The target is a GNAT family acetyltransferase from Streptomyces: MTPVLHTERLTFRPYRPEDEDVFVALLRDEEVCRWMGQERVPEADLRTLFRAILTDVYPQHRFDVWGLWREEVYVGHAEVKKTGNADGHELITALAPQYWGRGLGTEVVRGLLRHAADNLGRKEAYGMVGADNTASLAMCRRLGFRHVRDVVGDDGTVTRLVVIPTTDPD

The starting design is an 80-residue minibinder: MRFFRLRNMSKERFFRRVEEFFEEYPNEEAKEVVENIDFEEIKDMSLSELVDFFREKFKDLPPEVVAALLRFLYYLAFNP

At the site, target L49, I53, V57 and F63 form a hydrophobic surface flanked by acidic D45 and D56. The binder meets it with helices 4 and 5, while its N-terminal loop lies along target M36, Q38 and E39 and helix 1 begins beside target D154. All structures and binding outcomes here are computed predictions, and none is measured experimentally. Each candidate is an edited copy of the best design so far, called the template, and is compared with it.

## Candidate 1

The binder is changed by R to E at position 2, R to M at 13 and L to I at 47. What follows for predicted binding is no net effect. Binder M13 loses the salt bridge to target D154. Binder I47 stays against target D45 and L49 but gives up T48 and a backbone hydrogen bond to D45. Position 2 has little contact either way. The template is unchanged.

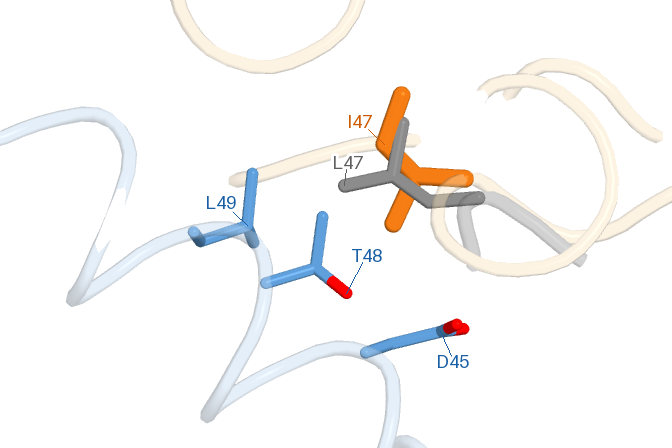
L to I at binder position 47 beside target D45, T48 and L49, with the old side chain gray, the new one orange and target residues blue. Only one of the repeated predictions is pictured each time, with dashes for its possible hydrogen bonds; the text goes by what most predictions agree on, which may be fewer bonds.

## Candidate 2

Following F to H at position 3, F to Y at 21 and L to S at 47, the modelled complex shows greatly impaired binding. The binder cannot be placed reliably. In the template, F3 and L47 both rest on target L49, so two polar replacements plausibly weaken a shared hydrophobic patch, though no edit is isolated. The candidate is discarded.

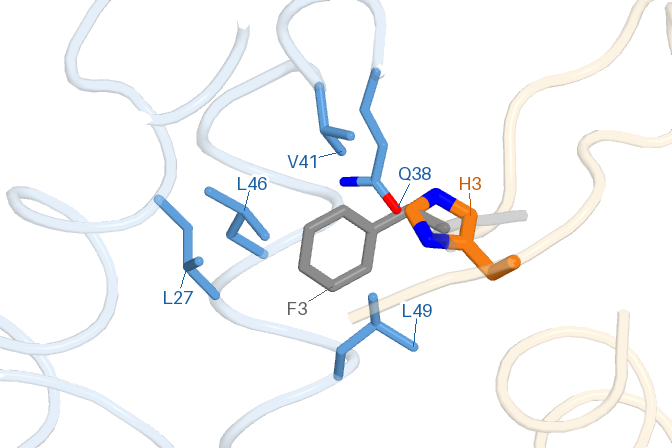
F to H at binder position 3, with target L27, Q38, V41, L46 and L49.

## Candidate 3

The predicted effect of F to V at position 3, L to T at 70 and F to M at 78 is neutral. Binder V3 keeps the backbone hydrogen bond to target Q38 and touches V41 and L49. Binder M78 retains the old ring's contacts except target I53, which binder M1 now reaches. Position 70 stays off the interface. Nonpolar substitutes seem tolerable at 3 and 78, but the template stands.

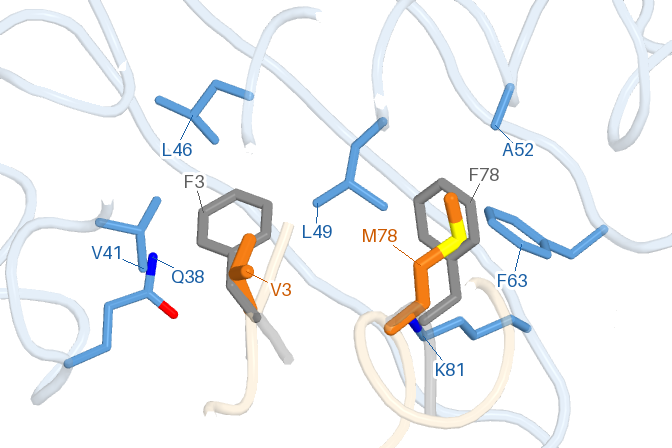
F to M at binder position 78 and F to V at 3, with target Q38, V41, L49, F63 and neighbors.

## Candidate 4

The binder is changed by R to S at position 71, in helix 5. What follows is a large predicted enhancement. The arginine's salt bridge to target D56 gives way to hydrogen bonds from serine to both D56 and R62. Binder F21 also settles against target R62, and binder F3 against target V41. A long cation probably crowds and repels R62, whereas a small hydroxyl can serve both charged neighbors. This candidate becomes the template.

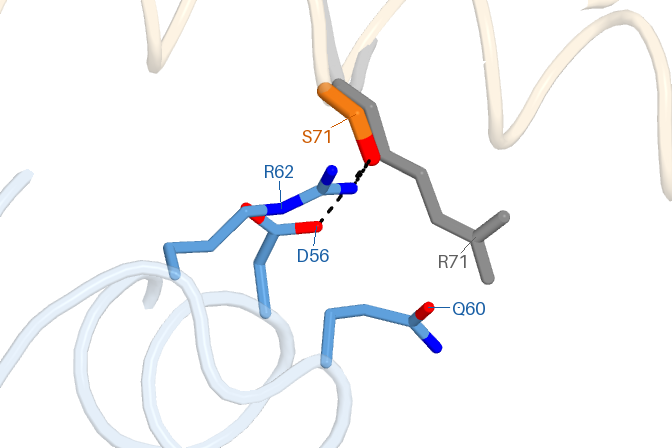
R to S at binder position 71, with target D56, Q60 and R62.

## Candidate 5

Following F to T at position 3, L to H at 47 and S to W at 71, predicted binding is severely impaired. No dependable pose emerges. Two hydrophobic contact residues become more polar, and a bulky ring replaces the serine bonded to target D56 and R62. Any of these could be responsible, and none is kept.

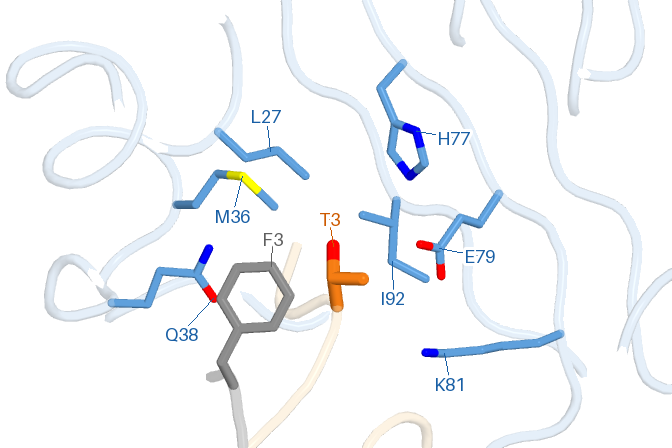
F to T at binder position 3, laid onto the template's pose, with target L27, M36, Q38 and neighbors.

## Candidate 6

The effect of R to L at position 13 on computed binding is neutral. The arginine in helix 1 lies against target D154 and forms a salt bridge with it, while leucine finds no lasting partner. As in candidate 1, this ion pair appears dispensable, perhaps because water competes for it. The template keeps R13.

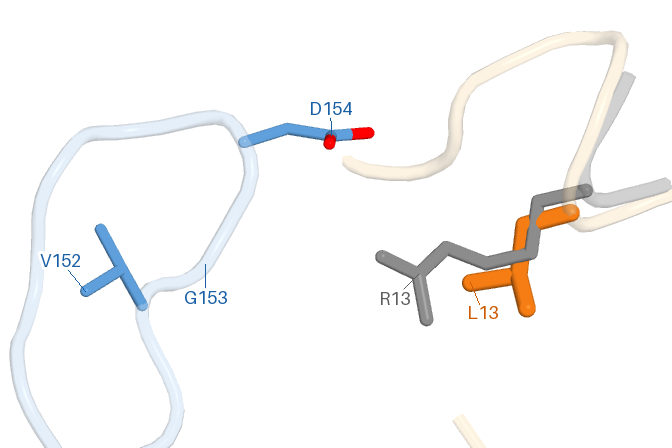
R to L at binder position 13, with target V152, G153 and D154.

## Candidate 7

The binder is changed by R to E at position 5, F to L at 21 and E to P at 24. What follows is a large predicted impairment. Binder L21 only grazes target R62, positions 5 and 24 lose faint contacts with target E39 and K82, and binder R13 loses its salt bridge. Repulsion between binder E5 and target E39, or proline distorting helix 1, could add to the cost. The template stays.

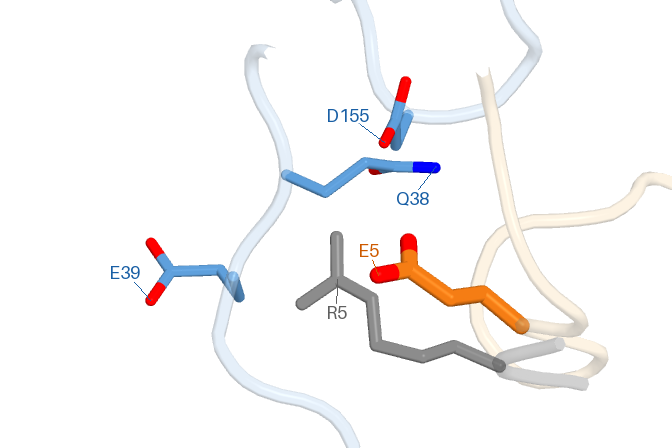
R to E at binder position 5, with target Q38, E39 and D155.

## Candidate 8

Following F to G at position 21, Y to F at 25 and S to K at 46, the complex shows impaired binding in the model. Binder F25 still lies against target R62, but G21 has no side chain to join it. Binder K46 trades a faint contact with target D45 for one with P42. The missing ring and glycine's poor fit to a helix are possible causes. The edits are dropped.

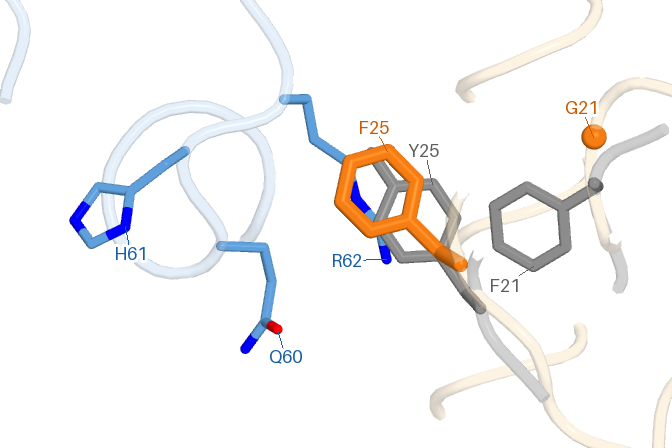
Y to F at binder position 25 and F to G at 21, with target Q60, H61 and R62.

## Candidate 9

The predicted effect of F to Y at position 21, made alone, is neutral. Tyrosine hydrogen-bonds to target R62 where phenylalanine leaned against it. Elsewhere binder M1 gains contacts and binder F3 loses some. Either aromatic residue seems to suit R62, which suggests that the other edits drive the loss in candidate 2. The template retains F21.

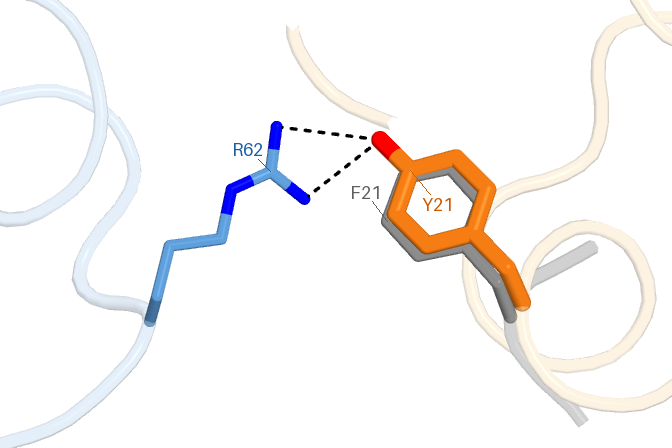
F to Y at binder position 21, with target R62.

## Candidate 10

The binder is changed by L to N at position 47, in helix 4. What follows for predicted binding is impairment. Leucine covers target D45, T48 and L49, while asparagine reaches only D45, adding a backbone hydrogen bond there. That bond apparently cannot replace the nonpolar contact, a reading consistent with the earlier candidates carrying isoleucine, serine or histidine here. Leucine stays.

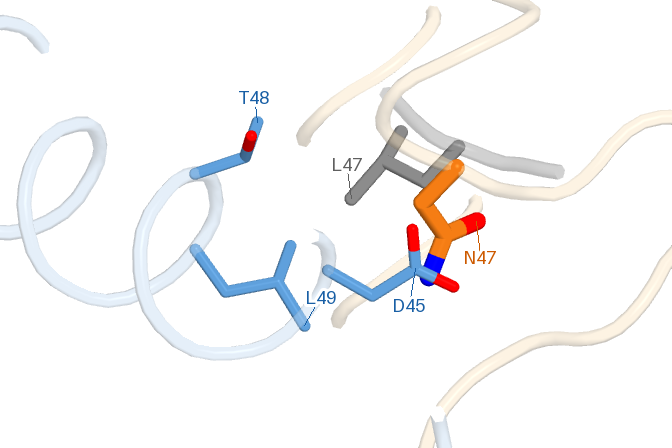
L to N at binder position 47, with target D45, T48 and L49.

## Candidate 11

Following R to F at position 5, the complex shows unchanged predicted binding. The arginine only brushes target E39, and the ring makes no stable contact. Binder R7 now pairs with E39 and binder S10 hydrogen-bonds to target D154, but binder F3 leaves target V41 and L46. These shifts may cancel, and the template stands.

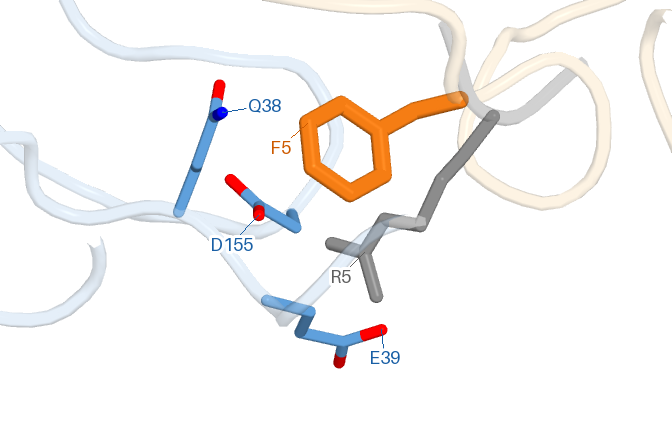
R to F at binder position 5, with target Q38, E39 and D155.

## Candidate 12

The predicted effect of R to F at position 5, N to K at 8 and D to E at 44 is favorable. Binder K8 forms a salt bridge with target E39, whereas asparagine merely skimmed D154 and D155. Binder R7 also pairs with E39, and F5 now rests on target E39 and V41. Position 44 remains out of contact. Since F5 alone is neutral, the added positive charge may help seat the loop, although K8 is not tested separately. All three edits enter the template.

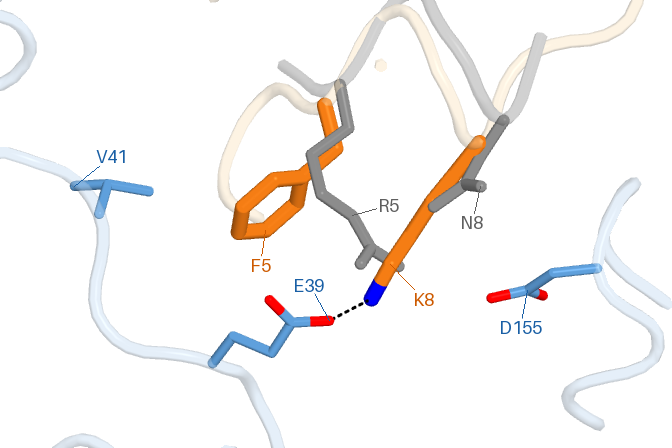
R to F at binder position 5 and N to K at 8, with target E39, V41 and D155.

## Candidate 13

The binder is changed by R to I at position 2, S to N at 10 and S to R at 46. What follows for modelled binding is impairment. The pose shifts, with binder I2 meeting target V129 and binder F3 leaving target Q38 and V41. Binder N10 stays on target D154 without the backbone hydrogen bond, and binder R46 exchanges a hydrogen bond to target D45 for contact with P42. The displaced loop may explain the loss. The template is retained.

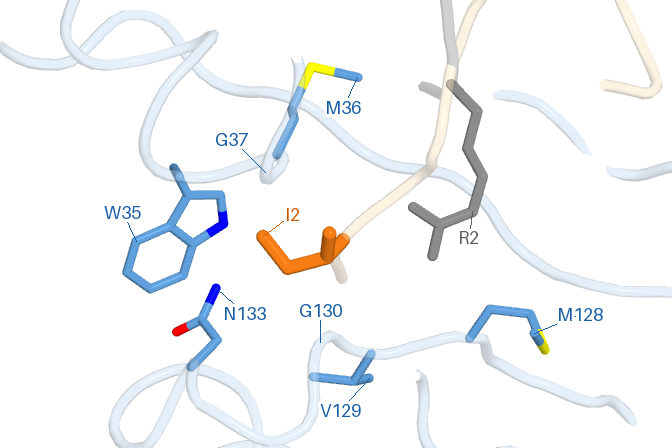
R to I at binder position 2, with the template laid onto the new pose, near target M36, M128, V129 and neighbors.

## Candidate 14

Following F to Y at position 3, predicted binding is unchanged. Tyrosine keeps target V41 and the backbone hydrogen bond to Q38, leaves L27 and M36, and reaches L49 and D45, hydrogen-bonding to the latter. The exchange appears even, so the template keeps F3.

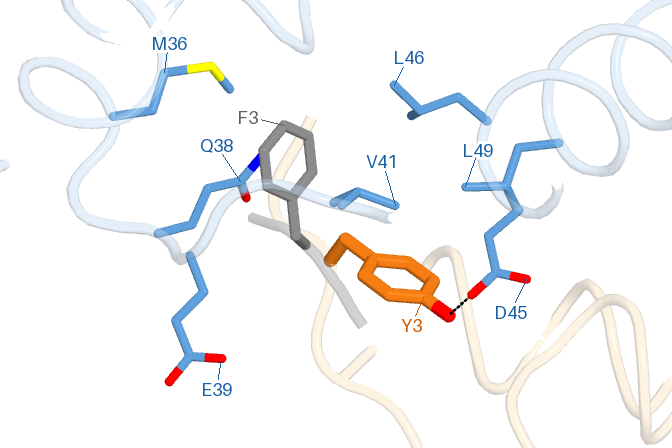
F to Y at binder position 3, with target M36, Q38, V41, D45, L49 and neighbors.

## Candidate 15

The predicted effect of F to D at position 3, S to M at 10 and R to W at 13 is strongly detrimental. The model finds no convincing placement. Aspartate brings charge to a position that rests on target L27, M36 and V41, while the other edits remove side chains that bond to target D154. Their shares cannot be separated, and the candidate is set aside.

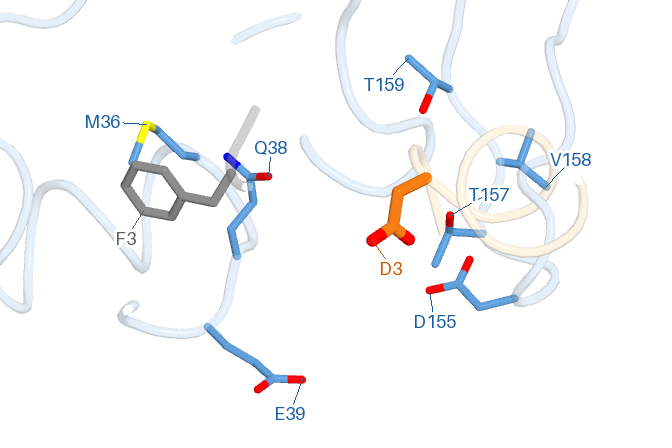
F to D at binder position 3, laid onto the template's pose, with target M36, Q38, E39 and neighbors.

## Candidate 16

The binder is changed by R to H at position 7, L to F at 47 and F to W at 78. What follows for predicted binding is impairment. Binder H7 loses the salt bridge to target E39, and binder F5 also leaves that residue. Binder F47 preserves leucine's contacts, while W78 keeps most of phenylalanine's but misses target V57. A looser loop or crowding by the larger rings could be responsible. The template stays.

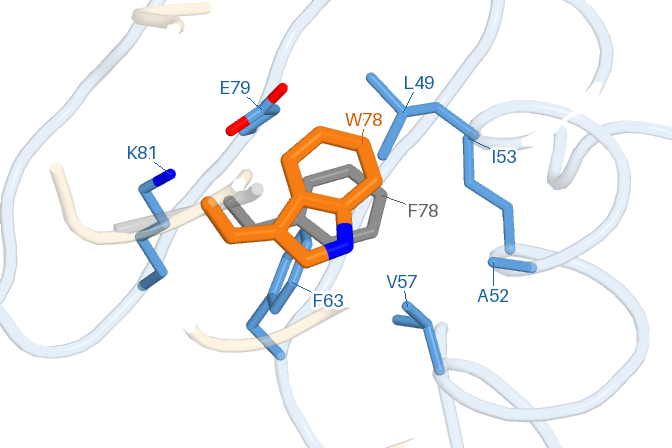
F to W at binder position 78, with target L49, I53, V57, F63 and neighbors.

## What the predictions favor

The best design overall is candidate 12: MRFFFLRKMSKERFFRRVEEFFEEYPNEEAKEVVENIDFEEIKEMSLSELVDFFREKFKDLPPEVVAALLSFLYYLAFNP

It carries R to F at position 5, N to K at 8, D to E at 44 and R to S at 71. It is predicted to bind far better than the starting design, with a confidently modelled interface.

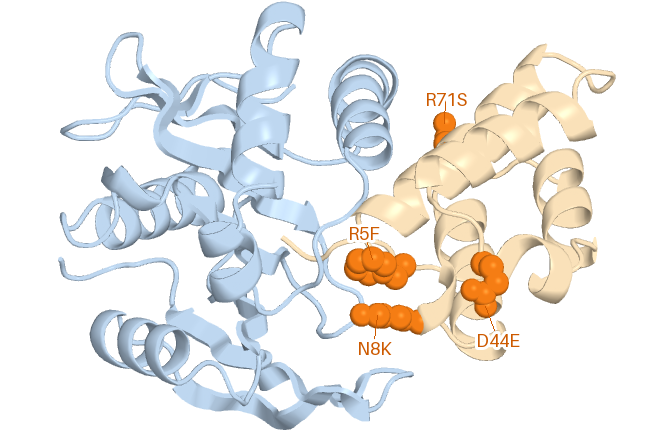
The final complex, with the target pale blue, the binder pale orange and side chains that differ from the start as orange spheres.

The predictions favor hydrophobic side chains at binder positions 47 and 78, with leucine against target T48 and L49 and phenylalanine across L49, I53, V57 and F63. Position 3 accepts phenylalanine, tyrosine or, alongside other edits, valine, each keeping a backbone hydrogen bond to target Q38. Asparagine at 47 weakens predicted binding, and histidine, threonine or aspartate at 3 appears only in combinations that fare much worse.

The clearest single gain comes from a small polar residue at binder position 71, between target D56 and R62, with binder aromatics at 21 and 25 beside R62. Less certainly, target E39 favors positive charges at binder positions 7 and 8, and target D45 and D154 suit serines at 46 and 10. The salt bridge from binder R13 appears optional. Arginine at 71 is best avoided, and evidence from combined edits also cautions against tryptophan there, glycine or proline in helix 1, an acidic residue at 5 and long basic side chains at 46.